User: The target is a TetR family transcriptional regulator C-terminal domain-containing protein from Mycetocola saprophilus: MQRCPLPHCLQNLFTLTAEVQTDSLRDTGAITGCLFGNLALEMRGQDEVIRDRLQVIFEEQLDLIEAALTQAVQTGDLAPSLVPARDTARALVAQLEGLVLFAKVFNDPAQLDRLWITSLNILGTTGAAPVTPATPEVGTPAS

The starting design is a 69-residue minibinder: DDDDDDDEEEEEEEEEEEMQELFEKIVKTEKLVLDVLIEKGLGDISELRKQFKQDIRIQRAMVKIARNA

Modelled complex:
């Protein structure tokens, strides 16, 4: 069987996250956000056990995404990037958590559905931009 | 003439078992945070359990990315 292409997997992740927040809004009248993201913003400095566990949880998420990125490069599904795979993974997880925060702040879980596609920009379609690292020259055609 | 290539289903079953085990290990780690919150009385238990169930769904999707990408 074929693998799930990385863009489809990312779309599924963001769409599922939107669905989760929509369910919370329907069930309780409020978007509750991500438990671990909320704890990271509100409580990490107040409890050492929670702080240590949050680090483990997010490190595990980064490990998972980094592995997927590395494999996609190895298989040729993703071009190599100047950005290390773990930094790309940090950007992806941070984007997801930030969109969950904004869904909560703006009471709008559909942002996750609308903006999942920007994760493709993070994947390195923009990180290893096709711009040649040559010096800009006067006389380069604008058109 | 009768070349059937359906033998790969057994490997898919083994990969699903490994993904489930990885998922369960990760969920166990995350449950420790939930237990601390409940023990310390930080939040409503029913609400915390709902959030945990929702976050588990997200974690499963991340495991799928790592195993399927």
């Amino acid at each position: 069987m074929q693998r799930c292409p990385l863009p489809h997997c990312l779309q599924n992740l963001f769409t599922l996250t939107a669905e989760v927040q929509t369910d919370s809004l329907r069930d309780t009248g409020a978007i509750t956000g991500c438990l671990f993201g909320n704890l990271a913003l509100e409580m990490r400095g107040q409890d050492e056990v929670i702080r240590d566990r949050l680090q483990v949880i997010f490190e595990e998420q980064l490990d998972l995404i980094e592995a997927a990125l590395t494999q996609a490069v190895q298989t040729g599904d993703l071009a190599p990037s100047l950005v290390p795979a773990r930094d790309t993974a940090r950007a992806l997880v941070a984007q997801l958590e930030g969109l969950v925060l904004f869904a909560k702040v703006f009471n709008d879980p559909a942002q996750l559905d609308r903006l999942w596609i920007t994760s493709l920009n993070i994947l390195g379609t923009t990180g290893a931009a096709p711009v040649t690292p040559a010096t800009p020259e006067v006389g380069t055609p604008a058109s | 003439d009768d070349d059937d290539d359906d033998d790969e289903e057994e490997e898919e079953e083994e990969e699903e078992e490994e993904m489930q085990e990885l998922f369960e290990k990760i969920v166990k780690t995350e449950k420790l945070v939930l237990d601390v919150l409940i023990e310390k009385g930080l939040g409503d238990i029913s609400e915390l359990r709902k959030q945990f169930k929702q976050d588990i769904r997200i974690q499963r999707a991340m495991v799928k990315i790592a195993r399927n990408a």

Where does it sit?

Reply: Its two helices lie against a largely helical site. There the target offers hydrophobic side chains, including Leu13, Leu16, Phe36, Ile50 and Leu64, alongside charged ones such as Asp23, Asp47 and Arg53. All structures and binding outcomes here are computed, and none is measured.

User: Starting from that design, what does Ile26Val+Asp55Ser do to the binder?

Reply: It is predicted to leave binding about the same. In helix 1, Val26 only grazes the target's Leu64, which isoleucine packs against. In helix 2, Ser55 keeps contact with target Phe36 but loses Cys34 and Leu35, including a backbone hydrogen bond. The starting design remains the running best.

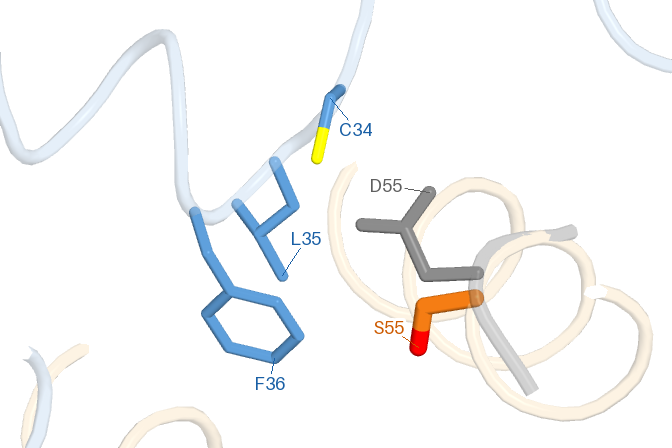
Asp55Ser near target Cys34, Leu35 and Phe36, with the old side chain gray, the new one orange and target residues blue. Throughout, dashed lines are the polar contacts of just the one model drawn; the discussion ignores those that don't recur across predictions.

User: What about Ala61Met?

Reply: This replacement is predicted to boost binding. Alanine, in helix 2, hardly reaches the target's Leu13 and Leu16, whereas methionine rests against both and Asn12. Its long, flexible side chain probably fills space over that hydrophobic patch. This becomes the running best.

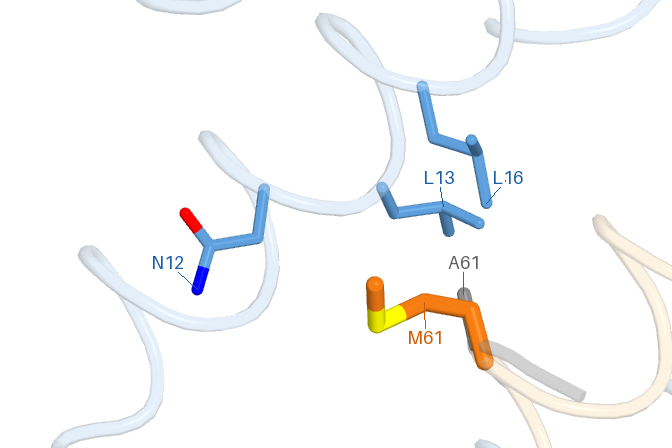
Ala61Met near target Asn12, Leu13 and Leu16.

User: And Glu12Arg?

Reply: Affinity is expected to hold steady, so Glu12 stays. This helix 1 glutamate only brushes the target's Met1, and arginine finds no lasting partner, so the charge here seems unimportant.

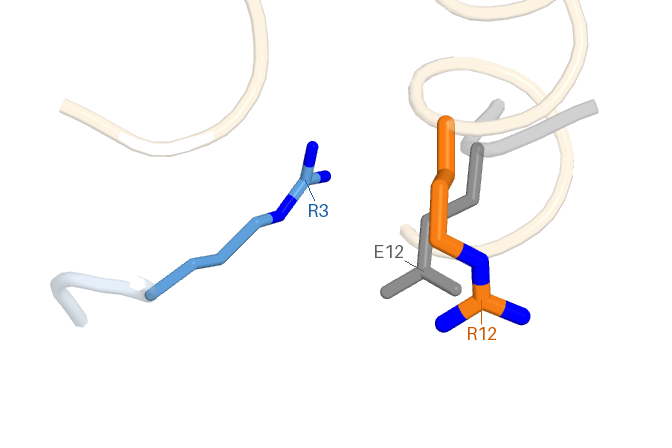
Glu12Arg near target Arg3, with the old binder overlaid on the new pose.

User: How does Ala66Ile fare?

Reply: It is predicted to diminish binding sharply and is dropped. Near the end of helix 2, alanine sits against the target's Leu64, and isoleucine also meets Ala67. Farther away, binder Phe52 loses target Phe36, and binder Asp55 loses its hydrogen bond to target Leu35. The extra bulk may shift the helix out of a close fit.

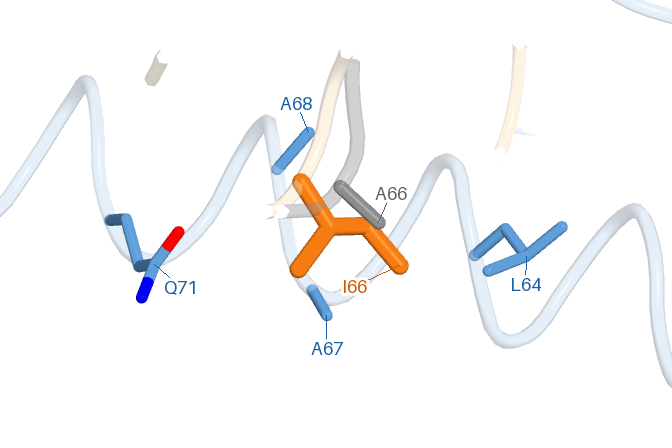
Ala66Ile near target Leu64, Ala67, Ala68 and Gln71.

User: What happens with Phe52His+Ala69Phe?

Reply: Little change in binding is predicted, and neither is kept. In helix 2, histidine preserves the contact with the target's Phe36. At the binder's tip, Phe69 merely skims target Gln71, giving up alanine's contact with Ala68 and backbone hydrogen bond to Arg3.

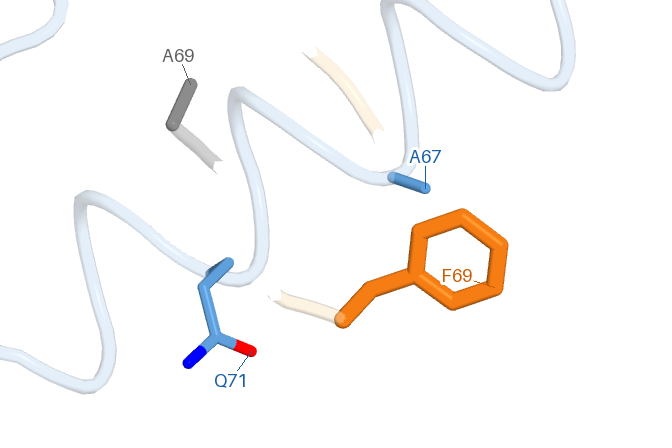
Ala69Phe near target Ala67 and Gln71, with the old binder overlaid on the new pose.

User: And Ile65Ala in the binder?

Reply: That is expected to reduce affinity greatly, so isoleucine stays. From helix 2 it spans the target's Cys9 and Leu13, while alanine reaches only Cys9. The salt bridge from binder Arg57 to target Asp23 also disappears. A lone methyl group probably supplies too little hydrophobic bulk to seat this end of the helix.

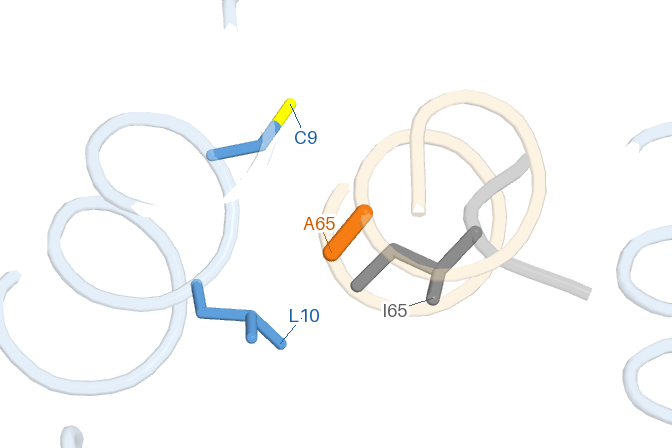
Ile65Ala near target Cys9 and Leu10, with the old binder overlaid on the new pose.

User: What does Val36Leu+Arg67Phe do?

Reply: The pair is expected to enhance affinity and becomes the running best. In helix 1, leucine retains valine's contact with the target's Ile50 and extends to Val49. Position 67, in helix 2, makes no stable target contact either way. Wider hydrophobic coverage is a plausible cause, though neither replacement is tested alone.

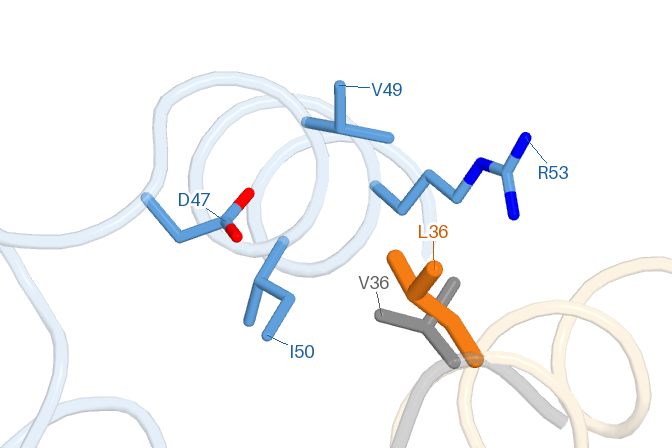
Val36Leu near target Asp47, Val49, Ile50 and Arg53.

User: How about Glu30Val+Ala66Leu?

Reply: This variant is predicted to diminish binding severely and is discarded. In helix 1, Val30 keeps contact with the target's Phe36 and Ile57 while removing a like charge near Glu60. Leu66 reaches target Ala67 as well as Leu64, as isoleucine does. That parallel suggests crowding at 66, although Val30 may contribute.

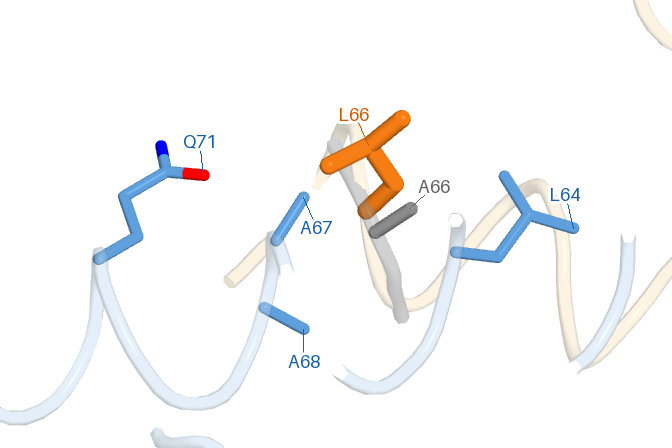
Ala66Leu near target Leu64, Ala67, Ala68 and Gln71.

User: And Leu36Tyr+Val63Ile?

Reply: Expected affinity is essentially unchanged, so the running best stands. Tyrosine still covers the target's Val49 and Ile50 and adds a hydrogen bond to Asp47, but binder Lys40 loses its salt bridge there, perhaps an even trade. In helix 2, Ile63 meets target Leu64 just as valine does.

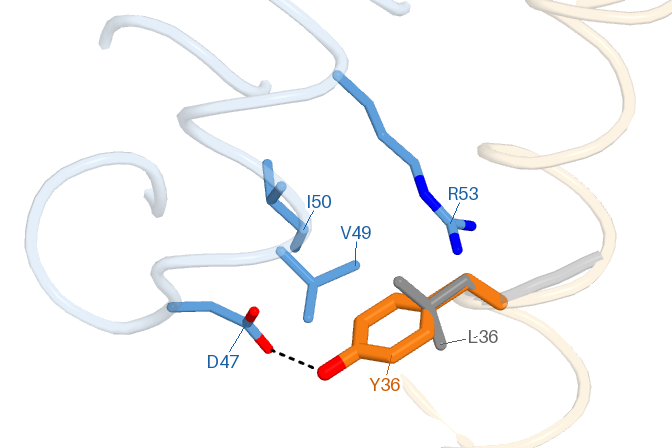
Leu36Tyr near target Asp47, Val49, Ile50 and Arg53.

User: What comes of Leu37Glu+Gln51Arg?

Reply: Together they are expected to reduce affinity and are set aside. Position 37, in helix 1, still touches the target's Leu39, and 51, in helix 2, still touches Thr32 and Leu35. Binder Gln54 loses its hydrogen bond to the backbone of target Val20. Placing charges against leucines may be costly, but either replacement could be responsible.

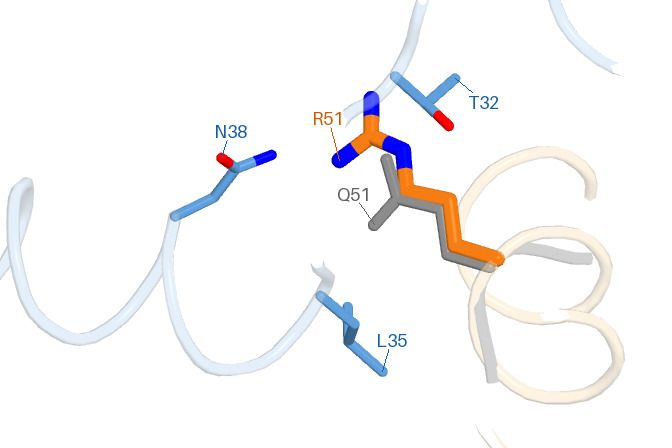
Gln51Arg near target Thr32, Leu35 and Asn38.

User: What about Glu15Trp+Ile58Phe?

Reply: They are predicted to diminish binding, so neither is kept. Position 15, in helix 1, has no consistent target contact before or after. In helix 2, Phe58 trades the target's Leu16 and Thr17 for Leu13 and Leu96, while binder Gln54 and Asp55 lose hydrogen bonds to the target backbone. The ring may unsettle its neighbours, though its effect is not isolated.

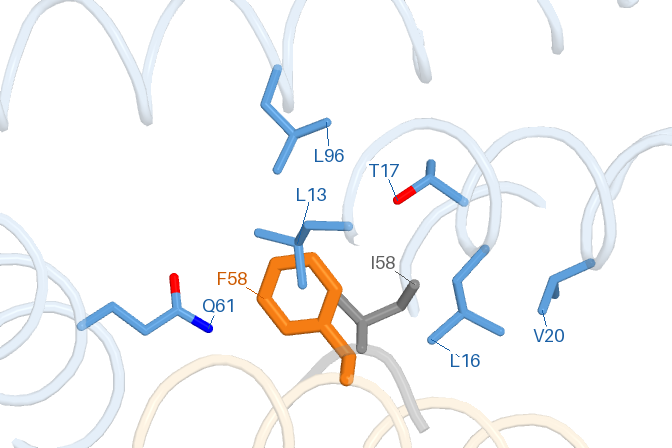
Ile58Phe near target Leu13, Leu16, Thr17, Val20, Gln61 and Leu96.

User: And Glu12Gln+Arg57Met?

Reply: Predicted binding barely moves, and the running best holds. Gln12, like glutamate, only brushes the target's Met1. In helix 2, Met57 keeps target Val20 but loses Leu16 and the salt bridge to Glu19. New hydrogen bonds from binder Gln51, Gln54 and Asp55 may compensate.

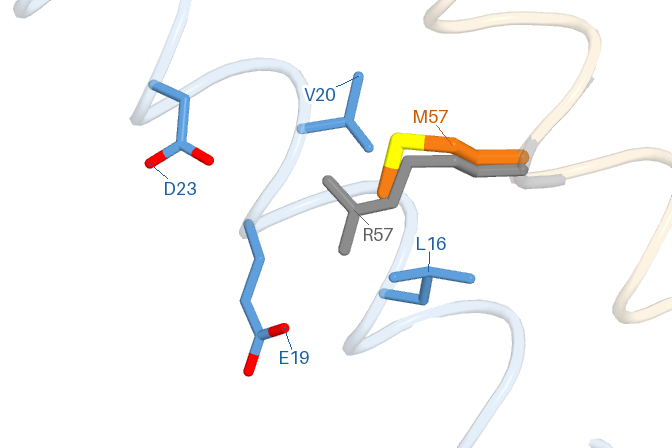
Arg57Met near target Leu16, Glu19, Val20 and Asp23.

User: How does Leu32Glu+Lys50Arg do?

Reply: It is predicted to boost binding and takes over as the running best. In helix 1, Glu32 turns a packing contact with the target's Arg53 into a salt bridge. In helix 2, lysine scarcely reaches target Asp27 and Thr28, whereas arginine lies against Ser24 and Thr28 and hydrogen-bonds to Ser24 and Thr32. Both suit their polar surroundings, so either or both may help.

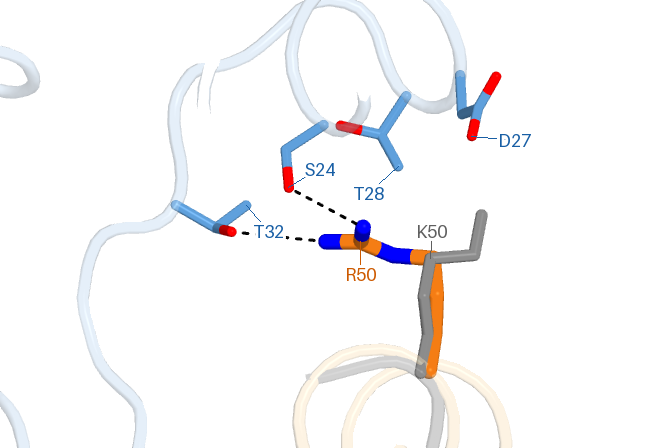
Lys50Arg near target Ser24, Asp27, Thr28 and Thr32.

User: What about Glu18Ile+Leu37Ala?

Reply: No real shift in affinity is expected, and the pair is not adopted. Position 18, in helix 1, holds no target contact in either form. Ala37 still touches the target's Leu39, so leucine's full bulk seems dispensable.

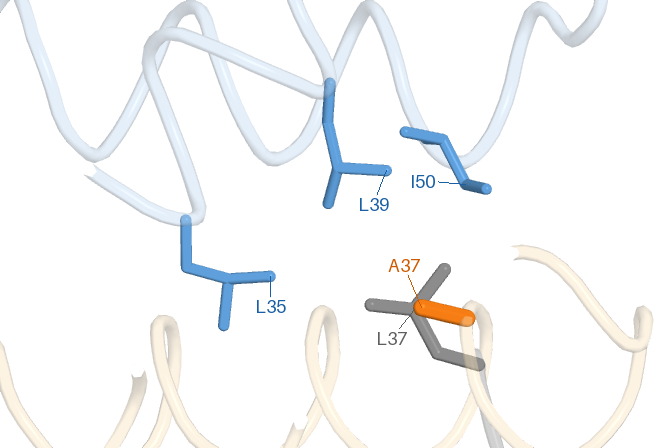
Leu37Ala near target Leu35, Leu39 and Ile50.

User: And Glu18Ile alone?

Reply: Binding is again predicted to stay level, so Glu18 remains. Neither side chain engages the target, which suggests that Leu37Ala is also roughly neutral.

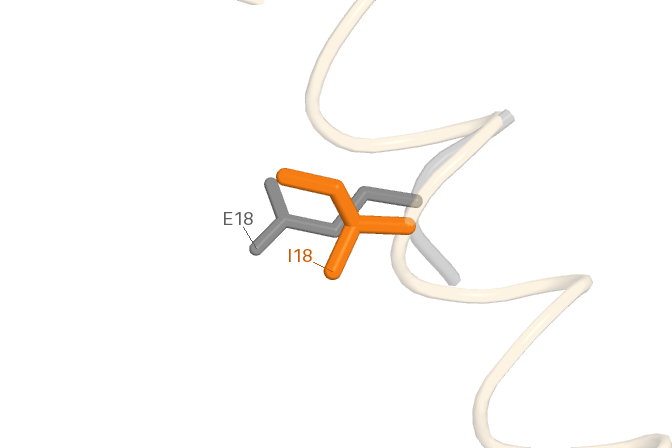
Glu18Ile, with no target residue close enough to draw.

User: What does Phe52Tyr+Ile65Val do?

Reply: It is expected to leave affinity much as it is and is not carried forward. Tyr52 maintains contact with the target's Phe36. Val65 keeps target Cys9 but loses Leu13, as alanine does, so that loss alone cannot explain alanine's result. Valine's branched side chain may retain enough bulk.

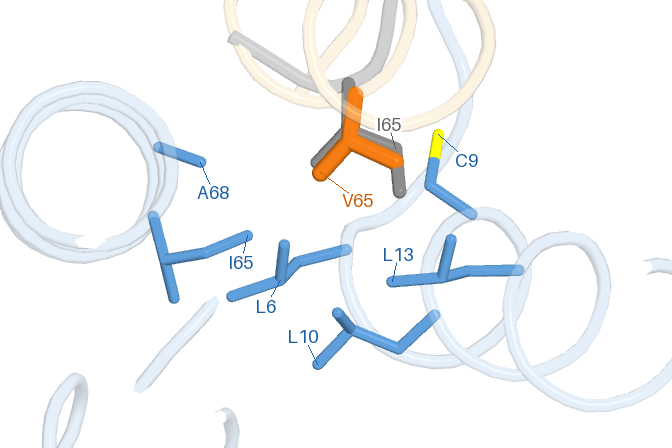
Binder Ile65Val near the target's Leu6, Cys9, Leu10, Leu13, Ile65 and Ala68.

User: How about Ile26Ser+Lys40Arg?

Reply: Predicted binding is similar, leaving the running best in place. Serine gives up the target's Leu64 and only grazes Glu60, both of which isoleucine packs against. In helix 1, Arg40 preserves the salt bridge to target Asp47 but loses Ile50.

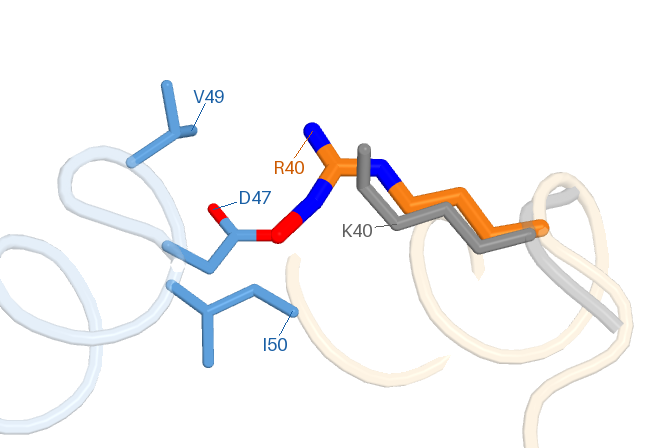
Lys40Arg near target Asp47, Val49 and Ile50.

User: And Lys40Leu+Ala69Leu?

Reply: Affinity is expected to stay about even, and neither is retained. Leu40 loses the salt bridge and just skims the target's Asp47 and Ile50, so that charge pair appears optional. Leu69 leaves target Ala68 for faint contacts with Gln2, Cys4 and Cys9.

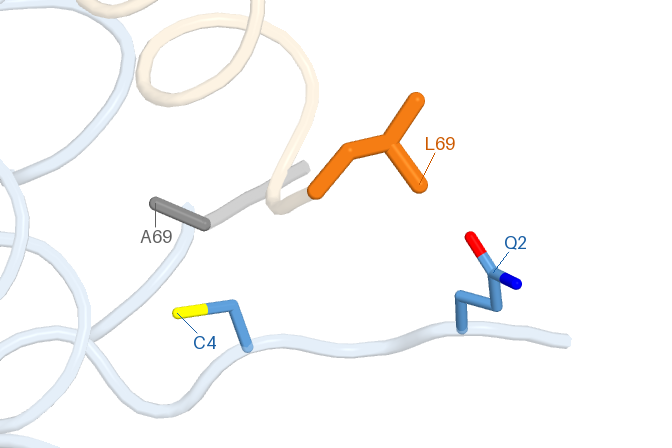
Ala69Leu near target Gln2 and Cys4, with the old binder overlaid on the new pose.

User: What happens with Glu15Asp+Met61Lys?

Reply: This is predicted to have little effect on binding, so the running best stays. Asp15 loses the contact glutamate now makes with the target's Met1. Lys61 loses target Asn12 but still lies on Leu13 and Leu16, its long carbon chain probably standing in for methionine's.

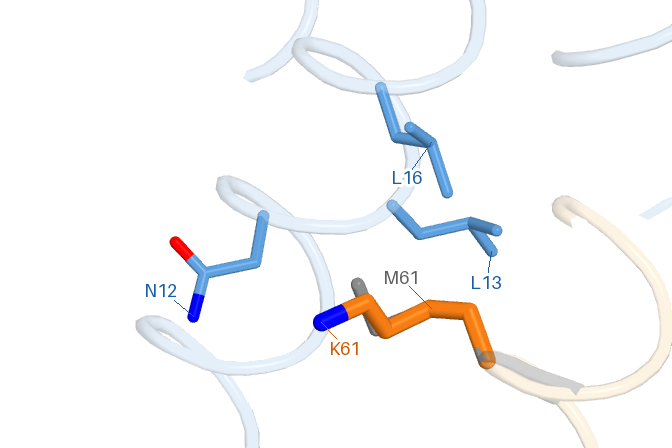
Met61Lys near target Asn12, Leu13 and Leu16.

User: Which design is best overall, and what does this target want?

Reply: The best carries Leu32Glu+Val36Leu+Lys50Arg+Ala61Met+Arg67Phe and is predicted to bind far better than the start, with a confidently modelled interface: DDDDDDDEEEEEEEEEEEMQELFEKIVKTEKEVLDLLIEKGLGDISELRRQFKQDIRIQRMMVKIAFNA

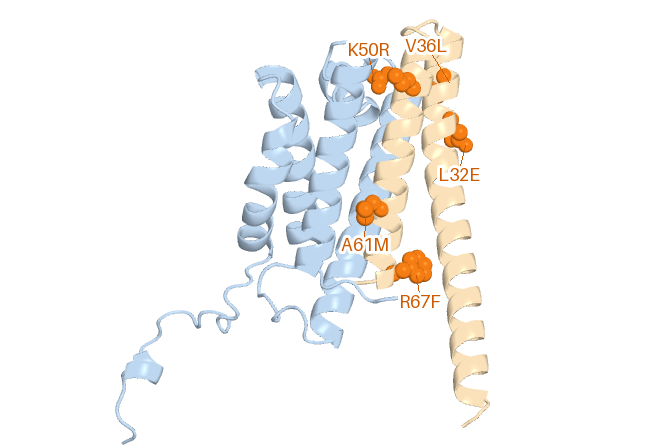
The final complex, with the target pale blue, the binder pale orange and side chains that differ from the start as orange spheres.

The predictions favor a close hydrophobic fit along binder helix 2: a long side chain at 61 over target Leu13 and Leu16, isoleucine or valine at 65 against target Cys9, and a small alanine at 66 against target Leu64. They also support keeping binder Ile58 on target Leu16 and Thr17, and a ring at 52 beside target Phe36.

On evidence from paired replacements, they favor leucine or tyrosine at binder 36 over target Val49 and Ile50, glutamate at 32 facing target Arg53, and arginine at 50 reaching target Ser24 and Thr32. Binder positions 12, 18, 26, 40 and 69 appear tolerant.

The clearest things to avoid in the binder are enlarging 66 and shrinking 65 to alanine. Phenylalanine at 58 and new charges at 37 and 51 are also suspect, though each appears only alongside another replacement.